# Review of antibody Fv mutants against a Klebsiella recombinase domain-containing protein

The target is a recombinase domain-containing protein from Klebsiella: MTFTYTRPTSEHLTKSRQASAEKYQQTVRPIVEELLTFGYGYQALSNVLNARGVFTPQGKPFNKQSVRYLLSILELTTGNQ

The starting Fv, with each chain numbered sequentially: VH: QVQLQESGPGLVKPSETLSLTCTVSGFSIISDYFHWVRQAPGKGLEWLGVIIFGRDTKYNTPFTSRLTISVDTSKNQFSLKLSSVTAADTAVYYCARIDNGSFDHWGQGTLVTVSS VL: EIVLTQSPDFQSVTPKEKVTITCRASQSVYDSLHWYQQKPDQSPKLLIKHASELVSGIPSRFSGSGSGTDFTLTINSLEAEDAATYYCQQDFNGPITFGQGTKLEIK

Predicted structure:
């Protein structure tokens, strides 16, 4: 499964940004959780997410830092850093 | 180096519970993902399930009602119990460690035969 | 569940020949495809990870290629010790699945 979530424009209200962030998290959480059970660390997780077309809310490829941030907001951890 | 070794009875009667233990060395079972995989004689490999950080488990769908994976952190061991076995459960059972999607360490495997 | 279909099921091969084994996935697995060698009465041994990355300590005569749904394991100059069964495996989606295997025998 591959998807991209593009964040809304700057004219959106704070409520719209919160709802979009929650929808993004709900969409990517099961994908990230499953990949973590396959033993991915931060860099490898960024590589596989990018290869599958799963990008940041801004539609950008992940890197180690943005994956680490994603895991923190999802309250997930990796055993392989 | 990570090393894994399976142990347990090689013969189990039908309808009973198959029970195996994997002893892990060189790595802590609470810090990683450890799996059970089996292979029926002359057949391919079948993933059974995973224990995650020594806590949470996920099981392959056909086994969800019969399979339990558990841990003994003091011995750095994790275990498999498969209830209500039949001849179809006769297989070599492997414990394995996954790293970035691939199984890079395997135990030697242990044959479990289900026979009356 | 993603089904991996290998070809051929069995191949009798001559030493020093080039051998090609294929693995086809029922849907794209991108590069989340790995190859194992299993000799009789032994556990599987990881050869290639992520379609084409040769594992440290594996002879350079082994190589992997492909992405998406079609993958190939190549043994460039077969040696007698390469007689084994070879499996592909995907981790794109759970459950983790393996191909049915390809058995290589020496003529």
């Amino acid at each position: 499964m591959t998807f991209t979530y593009t964040r809304p424009t700057s004219e959106h209200l704070t409520k719209s940004r919160q709802a979009s962030a929650e929808k993004y998290q709900q969409t990517v959480r099961p994908i990230v959780e499953e990949l973590l059970t396959f033993g991915y660390g931060y860099q490898a997780l960024s590589n596989v997410l990018n290869a599958r077309g799963v990008f940041t809310p801004q539609g950008k490829p992940f890197n180690k830092q943005s994956v680490r941030y994603l895991l923190s907001i999802l309250e997930l951890t990796t055993g392989n850093q | 180096q990570v090393q894994l070794q399976e142990s347990g009875p090689g013969l189990v009667k039908p309808s009973e519970t198959l029970s195996l233990t994997c002893t892990v060395s060189g790595f802590s079972i609470i810090s990683d993902y450890f799996h059970w995989v089996r292979q029926a004689p002359g057949k391919g490999l079948e993933w059974l399930g995973v224990i995650i950080f020594g806590r949470d488990t996920k099981y392959n769908t056909p086994f969800t009602s019969r399979l339990t994976i558990s841990v003994d952190t003091s011995k750095n061991q994790f275990s498999l119990k498969l209830s209500s076995v039949t001849a179809a459960d006769t297989a070599v059972y492997y414990c394995a460690r996954i790293d970035n999607g691939s199984f890079d360490h395997w135990g030697q495997g242990t044959l479990v035969t289900v026979s009356s | 569940e993603i089904v991996l279909t290998q070809s051929p099921d069995f191949q009798s091969v001559t030493p020093k020949e080039k051998v090609t084994i294929t693995c086809r996935a029922s849907q794209s697995v991108y590069d989340s495809l790995h190859w194992y060698q299993q000799k009789p009465d032994q556990s599987p041994k990881l050869l290639i990870k992520h379609a084409s990355e040769l594992v440290s300590g594996i002879p350079s005569r082994f190589s992997g290629s492909g992405s998406g749904t079609d993958f190939t394991l190549t043994i460039n100059s077969l040696e007698a010790e390469d007689a084994a069964t070879y499996y592909c495996q995907q981790d794109f989606n759970g459950p983790i699945t393996f191909g049915q295997g390809t058995k290589l025998e020496i003529k």

All structures and effects described here are computed rather than measured, and real binding may differ.

## Light-chain His50Ile

Light-chain His50, in CDR-L2, only grazes target Tyr40. The isoleucine mutant is predicted to associate far less readily than the starting Fv, which remains the template. No reliable pose emerges, and so slight an original contact does not explain the loss.

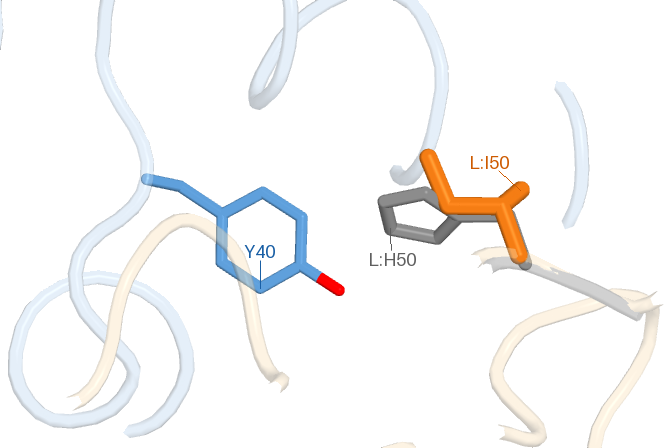
Light-chain His50Ile laid onto the template's pose beside target Tyr40, with the old side chain gray, the new one orange and the target's residues blue. Here and below, any dashes link polar atoms that lie close in one sampled model; some don't hold up in repeat predictions, and the text doesn't count them.

## Heavy-chain Gly101Tyr

Heavy-chain Gly101, in CDR-H3, hydrogen-bonds backbone to backbone with target Phe38. With tyrosine here, the predicted outcome for binding is a steep decline. The mutant cannot be placed with confidence, perhaps because the ring does not fit while the loop lies so close to the target.

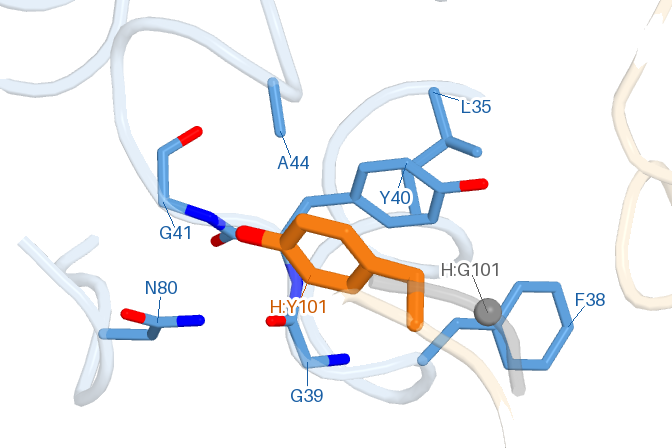
Heavy-chain Gly101Tyr laid onto the template's pose, near target Phe38, Gly39, Tyr40 and Gly41.

## Heavy-chain Tyr33Thr

Heavy-chain Tyr33, in CDR-H1, hydrogen-bonds to the backbone of target Leu36 and rests against Leu36, Thr37 and Gly39. With threonine, the interaction is expected to be disfavoured. The pose is uncertain, but threonine's hydroxyl probably falls short of the backbone that tyrosine reaches.

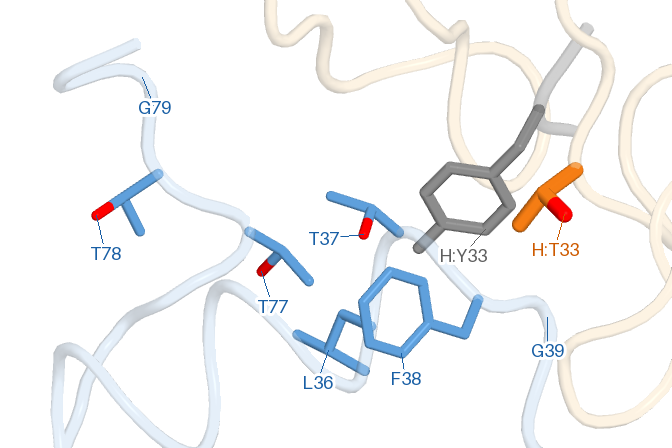
Heavy-chain Tyr33Thr with target Leu36 to Gly39 and Thr77 to Gly79.

## Light-chain Gly94Leu

Light-chain Gly94, in CDR-L3, hydrogen-bonds through its backbone to target Glu34. In the presence of leucine, predicted binding is enhanced, and this mutant becomes the template. Leucine keeps the bond and adds packing against target Glu34 and Phe38. That nonpolar contact likely outweighs the loss of a hydrogen bond between heavy-chain Asn100 and target Asn80.

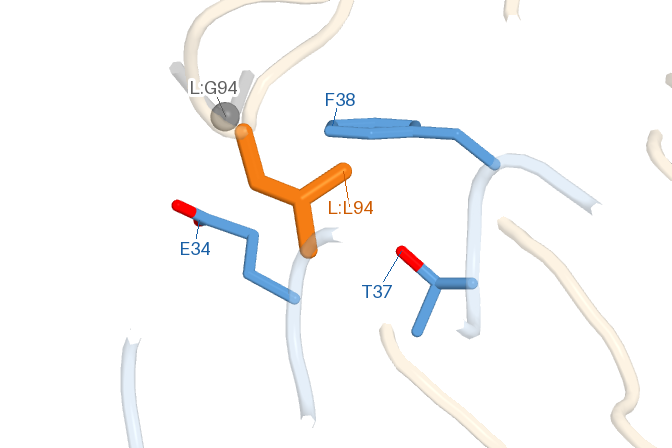
Light-chain Gly94Leu with target Glu34, Thr37 and Phe38.

## Light-chain Asp91Phe

Light-chain Asp91, in CDR-L3, sits against target Phe38 and Tyr40 and hydrogen-bonds to the latter. The phenylalanine mutant is modelled as associating much less readily than the template. It has no dependable pose, plausibly because the ring crowds the target's aromatics and cannot supply the side-chain hydrogen bond.

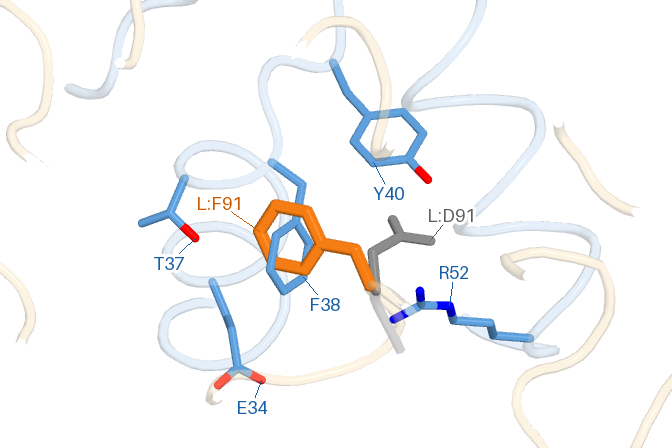
Light-chain Asp91Phe laid onto the template's pose, near target Phe38, Tyr40 and Arg52.

## Heavy-chain Gly101Val

Valine replaces heavy-chain Gly101, the backbone partner of target Phe38. The computed outcome is a large decline in binding. No convincing complex forms, which suggests that even a compact branched side chain can disturb this loop's close approach.

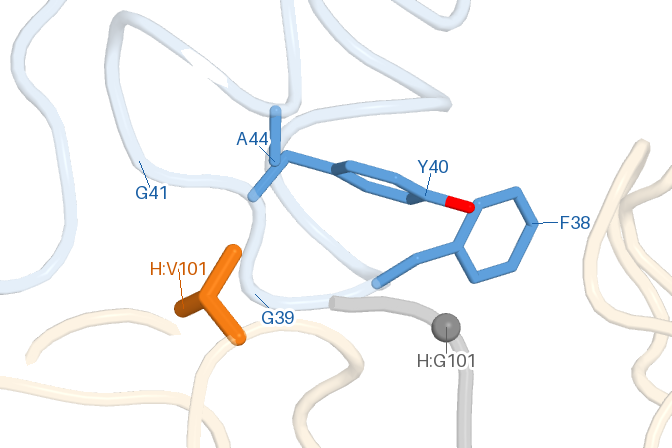
Heavy-chain Gly101Val laid onto the template's pose, near target Phe38 to Gly41 and Ala44.

## Heavy-chain Gly101Met

Methionine puts a flexible, unbranched side chain where heavy-chain Gly101 meets the backbone of target Phe38. The interaction is predicted to be strongly disfavoured. The pose is again unresolved, so side-chain flexibility seems insufficient to preserve the fit in this template.

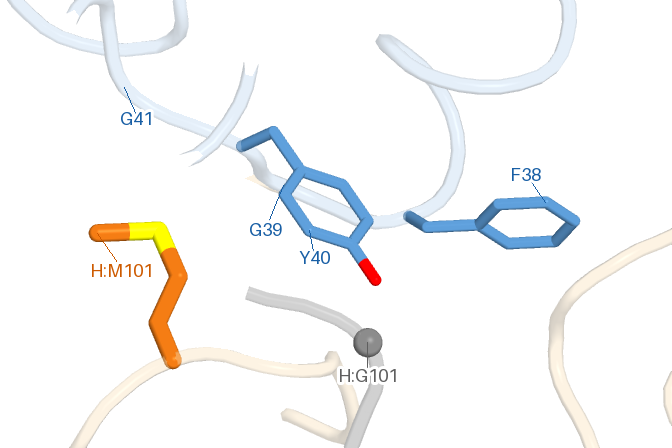
Heavy-chain Gly101Met laid onto the template's pose, near target Phe38 to Gly41.

## Light-chain Asn93Arg

Light-chain Asn93, in CDR-L3, only brushes target Glu34 and Phe38. With arginine, modelled binding appears enhanced, and the mutation is carried forward. Arginine touches the same residues just as lightly, while heavy-chain Asn100 regains its hydrogen bond to target Asn80. The benefit may be indirect, since arginine's own contacts do not explain it.

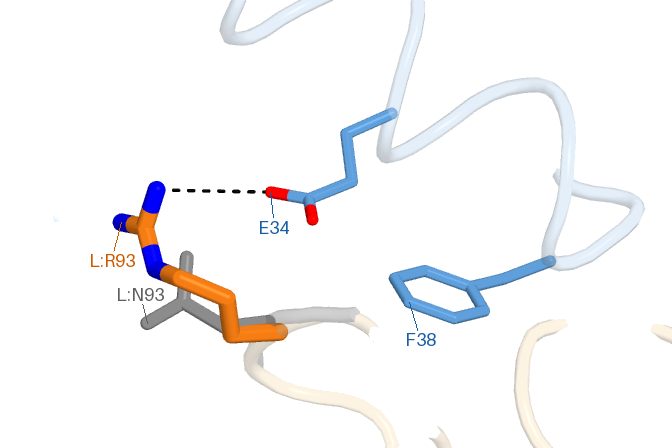
Light-chain Asn93Arg with target Glu34 and Phe38.

## Light-chain Asp91Tyr

In this template, light-chain Asp91 contacts target Phe38 and hydrogen-bonds to Tyr40. The tyrosine mutant is expected to associate far less readily. Its ring lies against both aromatics, but the bond to target Tyr40 now comes from its backbone. Heavy-chain Asn100 loses contact with target Tyr40, Ala44 and Asn80, and light-chain Arg93 nears the similarly charged target Arg52. Bulk here probably distorts the interface, despite extra packing by neighbouring light-chain residues.

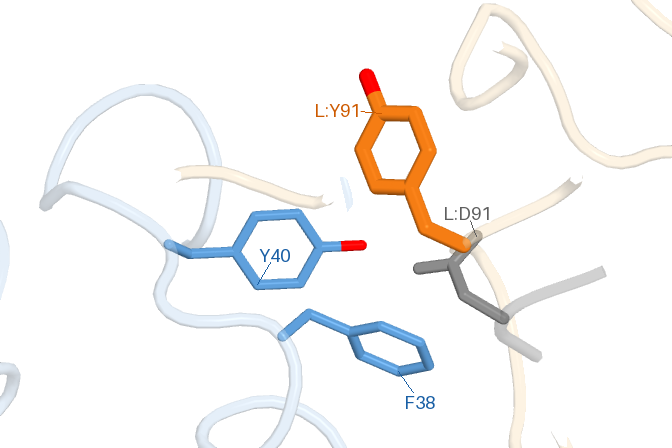
Light-chain Asp91Tyr with target Phe38 and Tyr40.

## Heavy-chain Asp99Phe

Heavy-chain Asp99, in CDR-H3, hydrogen-bonds to target Asn80. Phenylalanine brings essentially no change in predicted binding, and the template keeps aspartate. The ring leans on target Asn80, which loses its hydrogen bonds to heavy-chain positions 99 and 100. Either packing compensates or those bonds contribute little.

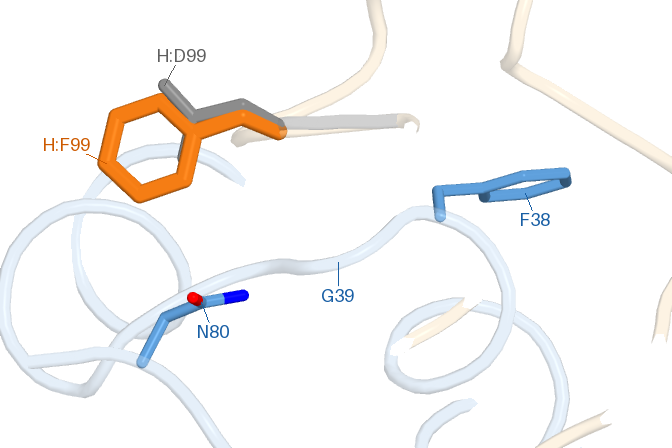
Heavy-chain Asp99Phe with target Phe38, Gly39 and Asn80.

## Heavy-chain Phe53Asn

Heavy-chain Phe53, in CDR-H2, lies along the target loop of Thr77, Thr78 and Gly79. With asparagine, the interaction is expected to be largely unaffected, and the template stands. Asparagine only skims target Thr77, while light-chain His50 settles against target Tyr40. The aromatic ring seems dispensable in this background.

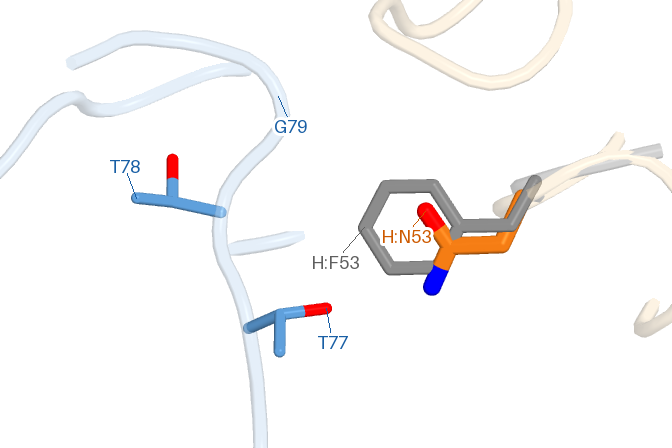
Heavy-chain Phe53Asn with target Thr77, Thr78 and Gly79.

## Light-chain Leu94Val

Light-chain Leu94 contacts target Glu34 and Phe38, with its backbone bonded to Glu34. In the presence of valine, predicted binding is diminished, so leucine stays. The same local contacts persist, although heavy-chain Asn100 loses its bond to target Asn80. The shorter side chain may cover this part of the target helix less snugly.

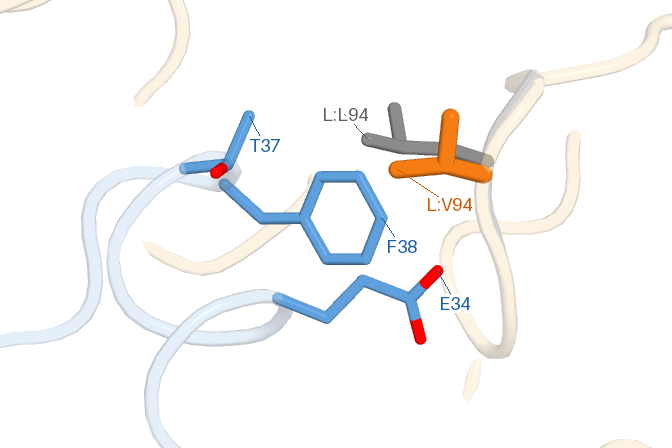
Light-chain Leu94Val with target Glu34, Thr37 and Phe38.

## Heavy-chain Tyr33Arg

Heavy-chain Tyr33 now hydrogen-bonds to the backbones of target Leu36 and Thr77 and rests on Leu36, Thr37 and Gly39. The arginine mutant is predicted to associate more readily and becomes the template.

Arginine bonds to the backbones of target Leu36 and Thr78 while lying against Thr37 and Gly39. Its long reach and hydrogen-bond donors likely suit these carbonyls. Shifts elsewhere may also matter: light-chain Tyr30 and Asp91 gain hydrogen bonds to target Ala51 and Tyr40, respectively, while heavy-chain Lys58, Asp99 and Asn100 give up some contact.

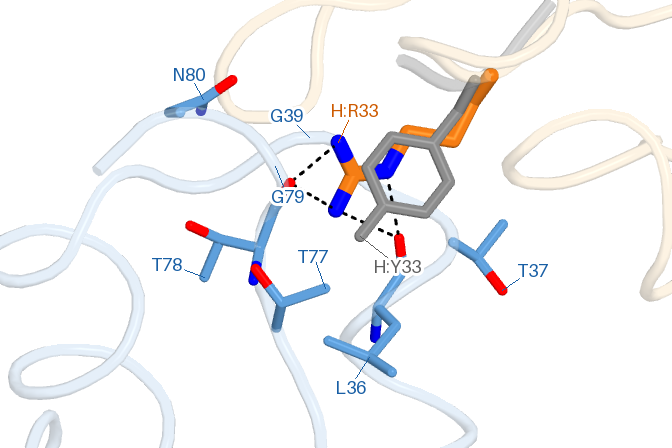
Heavy-chain Tyr33Arg with target Leu36, Thr37, Gly39, Thr77 and Thr78.

## Heavy-chain Phe53Gly

Glycine removes the heavy-chain Phe53 side chain that covers target Thr77 to Gly79. The predicted outcome for binding is a sharp decline. Glycine makes no lasting contact, and hydrogen bonds disappear between heavy-chain Arg33 and target Thr78, and between the light-chain Asp91 backbone and target Tyr40. Given asparagine's tolerance, albeit in an earlier template, the cause may be a loosened loop or the absence of any side chain.

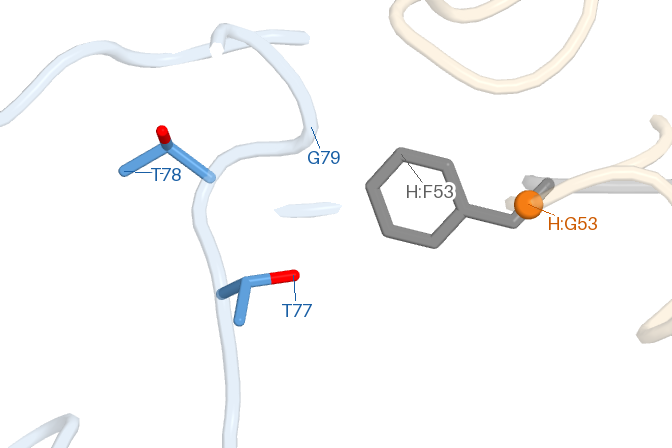
Heavy-chain Phe53Gly with target Thr77, Thr78 and Gly79.

## Light-chain Tyr30Phe

Light-chain Tyr30, in CDR-L1, rests on target Ala51 and hydrogen-bonds to its backbone. With phenylalanine, the computed interaction is about the same, and tyrosine is retained. The packing survives without the bond, suggesting that the hydroxyl adds little.

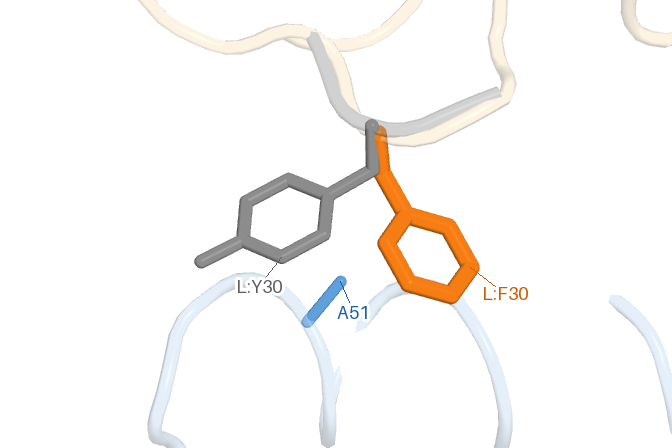
Light-chain Tyr30Phe with target Ala51.

## Heavy-chain Arg33Leu

Heavy-chain Arg33 bridges the backbones of target Leu36 and Thr78 and touches Thr37 and Gly39. With leucine, modelled binding appears greatly diminished. Of those contacts, only the packing against target Thr37 remains. A shorter, nonpolar side chain cannot bond to the carbonyls, which likely accounts for the loss.

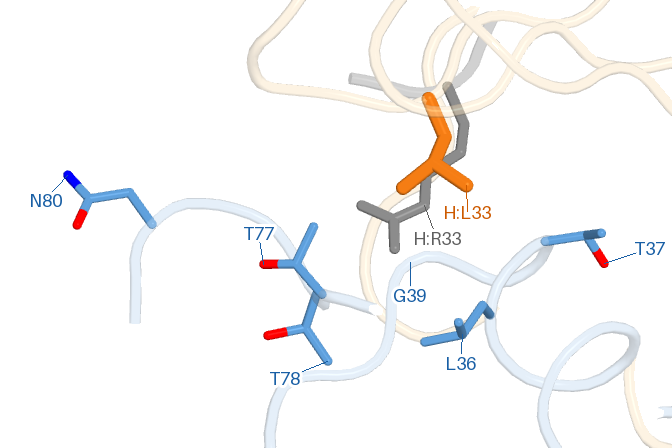
Heavy-chain Arg33Leu with target Leu36, Thr37, Gly39 and Thr78.

## Heavy-chain Gly101Ile

Heavy-chain Gly101 still pairs with the backbone of target Phe38. The isoleucine mutant is predicted to associate about as readily as the template, which keeps glycine. Isoleucine trades that bond for packing against target Gly39, Tyr40 and Asn80. Heavy-chain Asn100 loses its bonds to target Gly39 and Gly41, while light-chain Ser32 gains a bond to target Tyr40.

A side chain here again seems to disrupt the backbone pairing, but new contacts may offset the cost. Because the template has changed since the other mutations at this position, the tolerance cannot be credited to isoleucine alone.

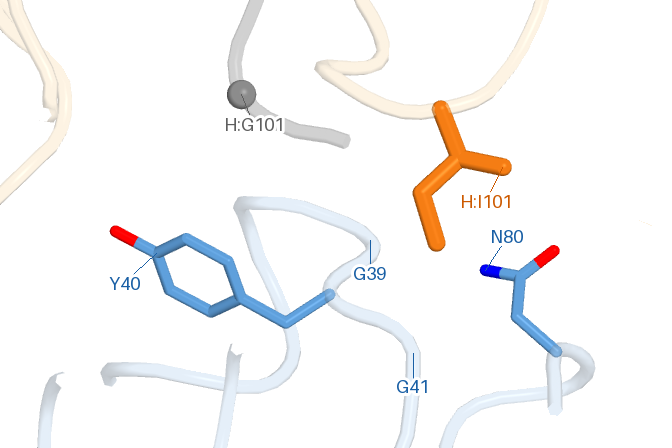
Heavy-chain Gly101Ile, with the template laid onto the mutant's pose, near target Gly39, Tyr40, Gly41 and Asn80.

## Light-chain Asp91Ser

Light-chain Asp91 touches target Phe38 and bonds to Tyr40 through both backbone and side chain. With serine, the predicted outcome for binding is an improvement, and the mutation is kept. Serine preserves these contacts, and heavy-chain Asn100 returns to lie against target Tyr40. Light-chain Tyr30 exchanges its bond to target Ala51 for packing against Asn47. A small, neutral hydroxyl is probably easier to bury beside the aromatics than a carboxylate.

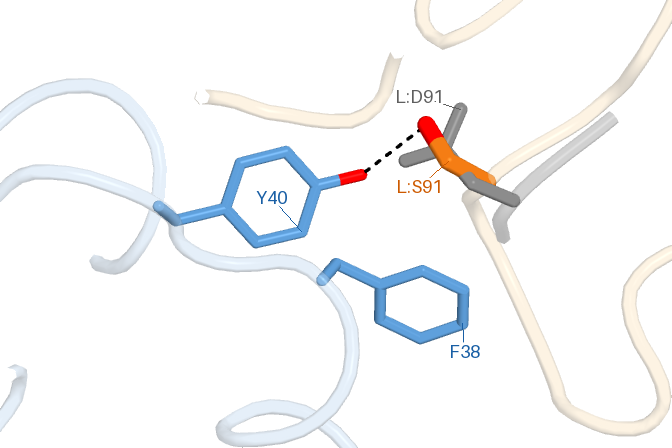
Light-chain Asp91Ser with target Phe38 and Tyr40.

## Heavy-chain Tyr33Arg + light-chain Asp91Ser+Asn93Arg+Gly94Leu

The best design of the series combines these mutations, has a confidently modelled interface and is predicted to bind far better than the starting Fv.

Its sequence is: VH: QVQLQESGPGLVKPSETLSLTCTVSGFSIISDRFHWVRQAPGKGLEWLGVIIFGRDTKYNTPFTSRLTISVDTSKNQFSLKLSSVTAADTAVYYCARIDNGSFDHWGQGTLVTVSS VL: EIVLTQSPDFQSVTPKEKVTITCRASQSVYDSLHWYQQKPDQSPKLLIKHASELVSGIPSRFSGSGSGTDFTLTINSLEAEDAATYYCQQSFRLPITFGQGTKLEIK

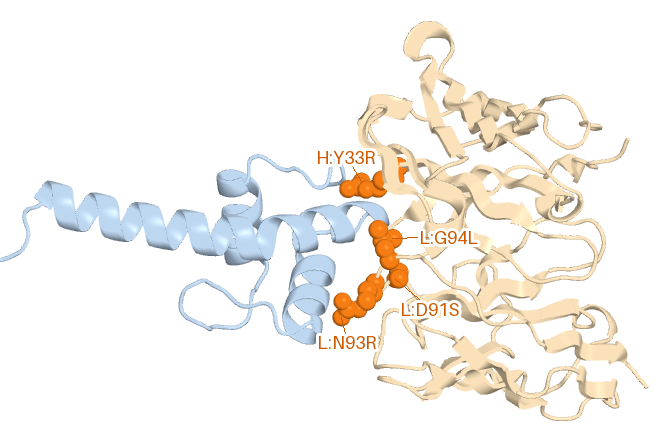
The whole final complex, with the target pale blue, the binder pale orange and side chains that differ from the start as orange spheres.

## What this target wants from a binder

The predictions favour an interface centred on target Leu36 to Gly41, where a helix runs into a loop. Heavy-chain Asn100 and Gly101 pair with its backbone, while heavy-chain Ile98 and light-chain Ser91, Leu94 and Ile96 surround target Phe38. On the flanks, heavy-chain Phe53 covers target Thr77 to Gly79, and light-chain Tyr30 and Phe92 meet the target helix bearing Ala51 and Arg52.

The favoured side chains are a long hydrogen-bond donor at heavy-chain 33, ideally arginine, a small polar residue at light-chain 91, and leucine over valine or glycine at light-chain 94. Arginine is preferred to asparagine at light-chain 93 for unclear reasons, although it ends up near the positive charge of target Arg52. Heavy-chain 99 and light-chain 30 tolerate phenylalanine, and heavy-chain 53 tolerates asparagine in the template tested.

The predictions argue against aromatics at light-chain 91, short or nonpolar side chains at heavy-chain 33, and glycine at heavy-chain 53. Glycine remains the safest choice at heavy-chain 101, where tyrosine, valine and methionine are very costly and isoleucine, in a later template, only breaks even.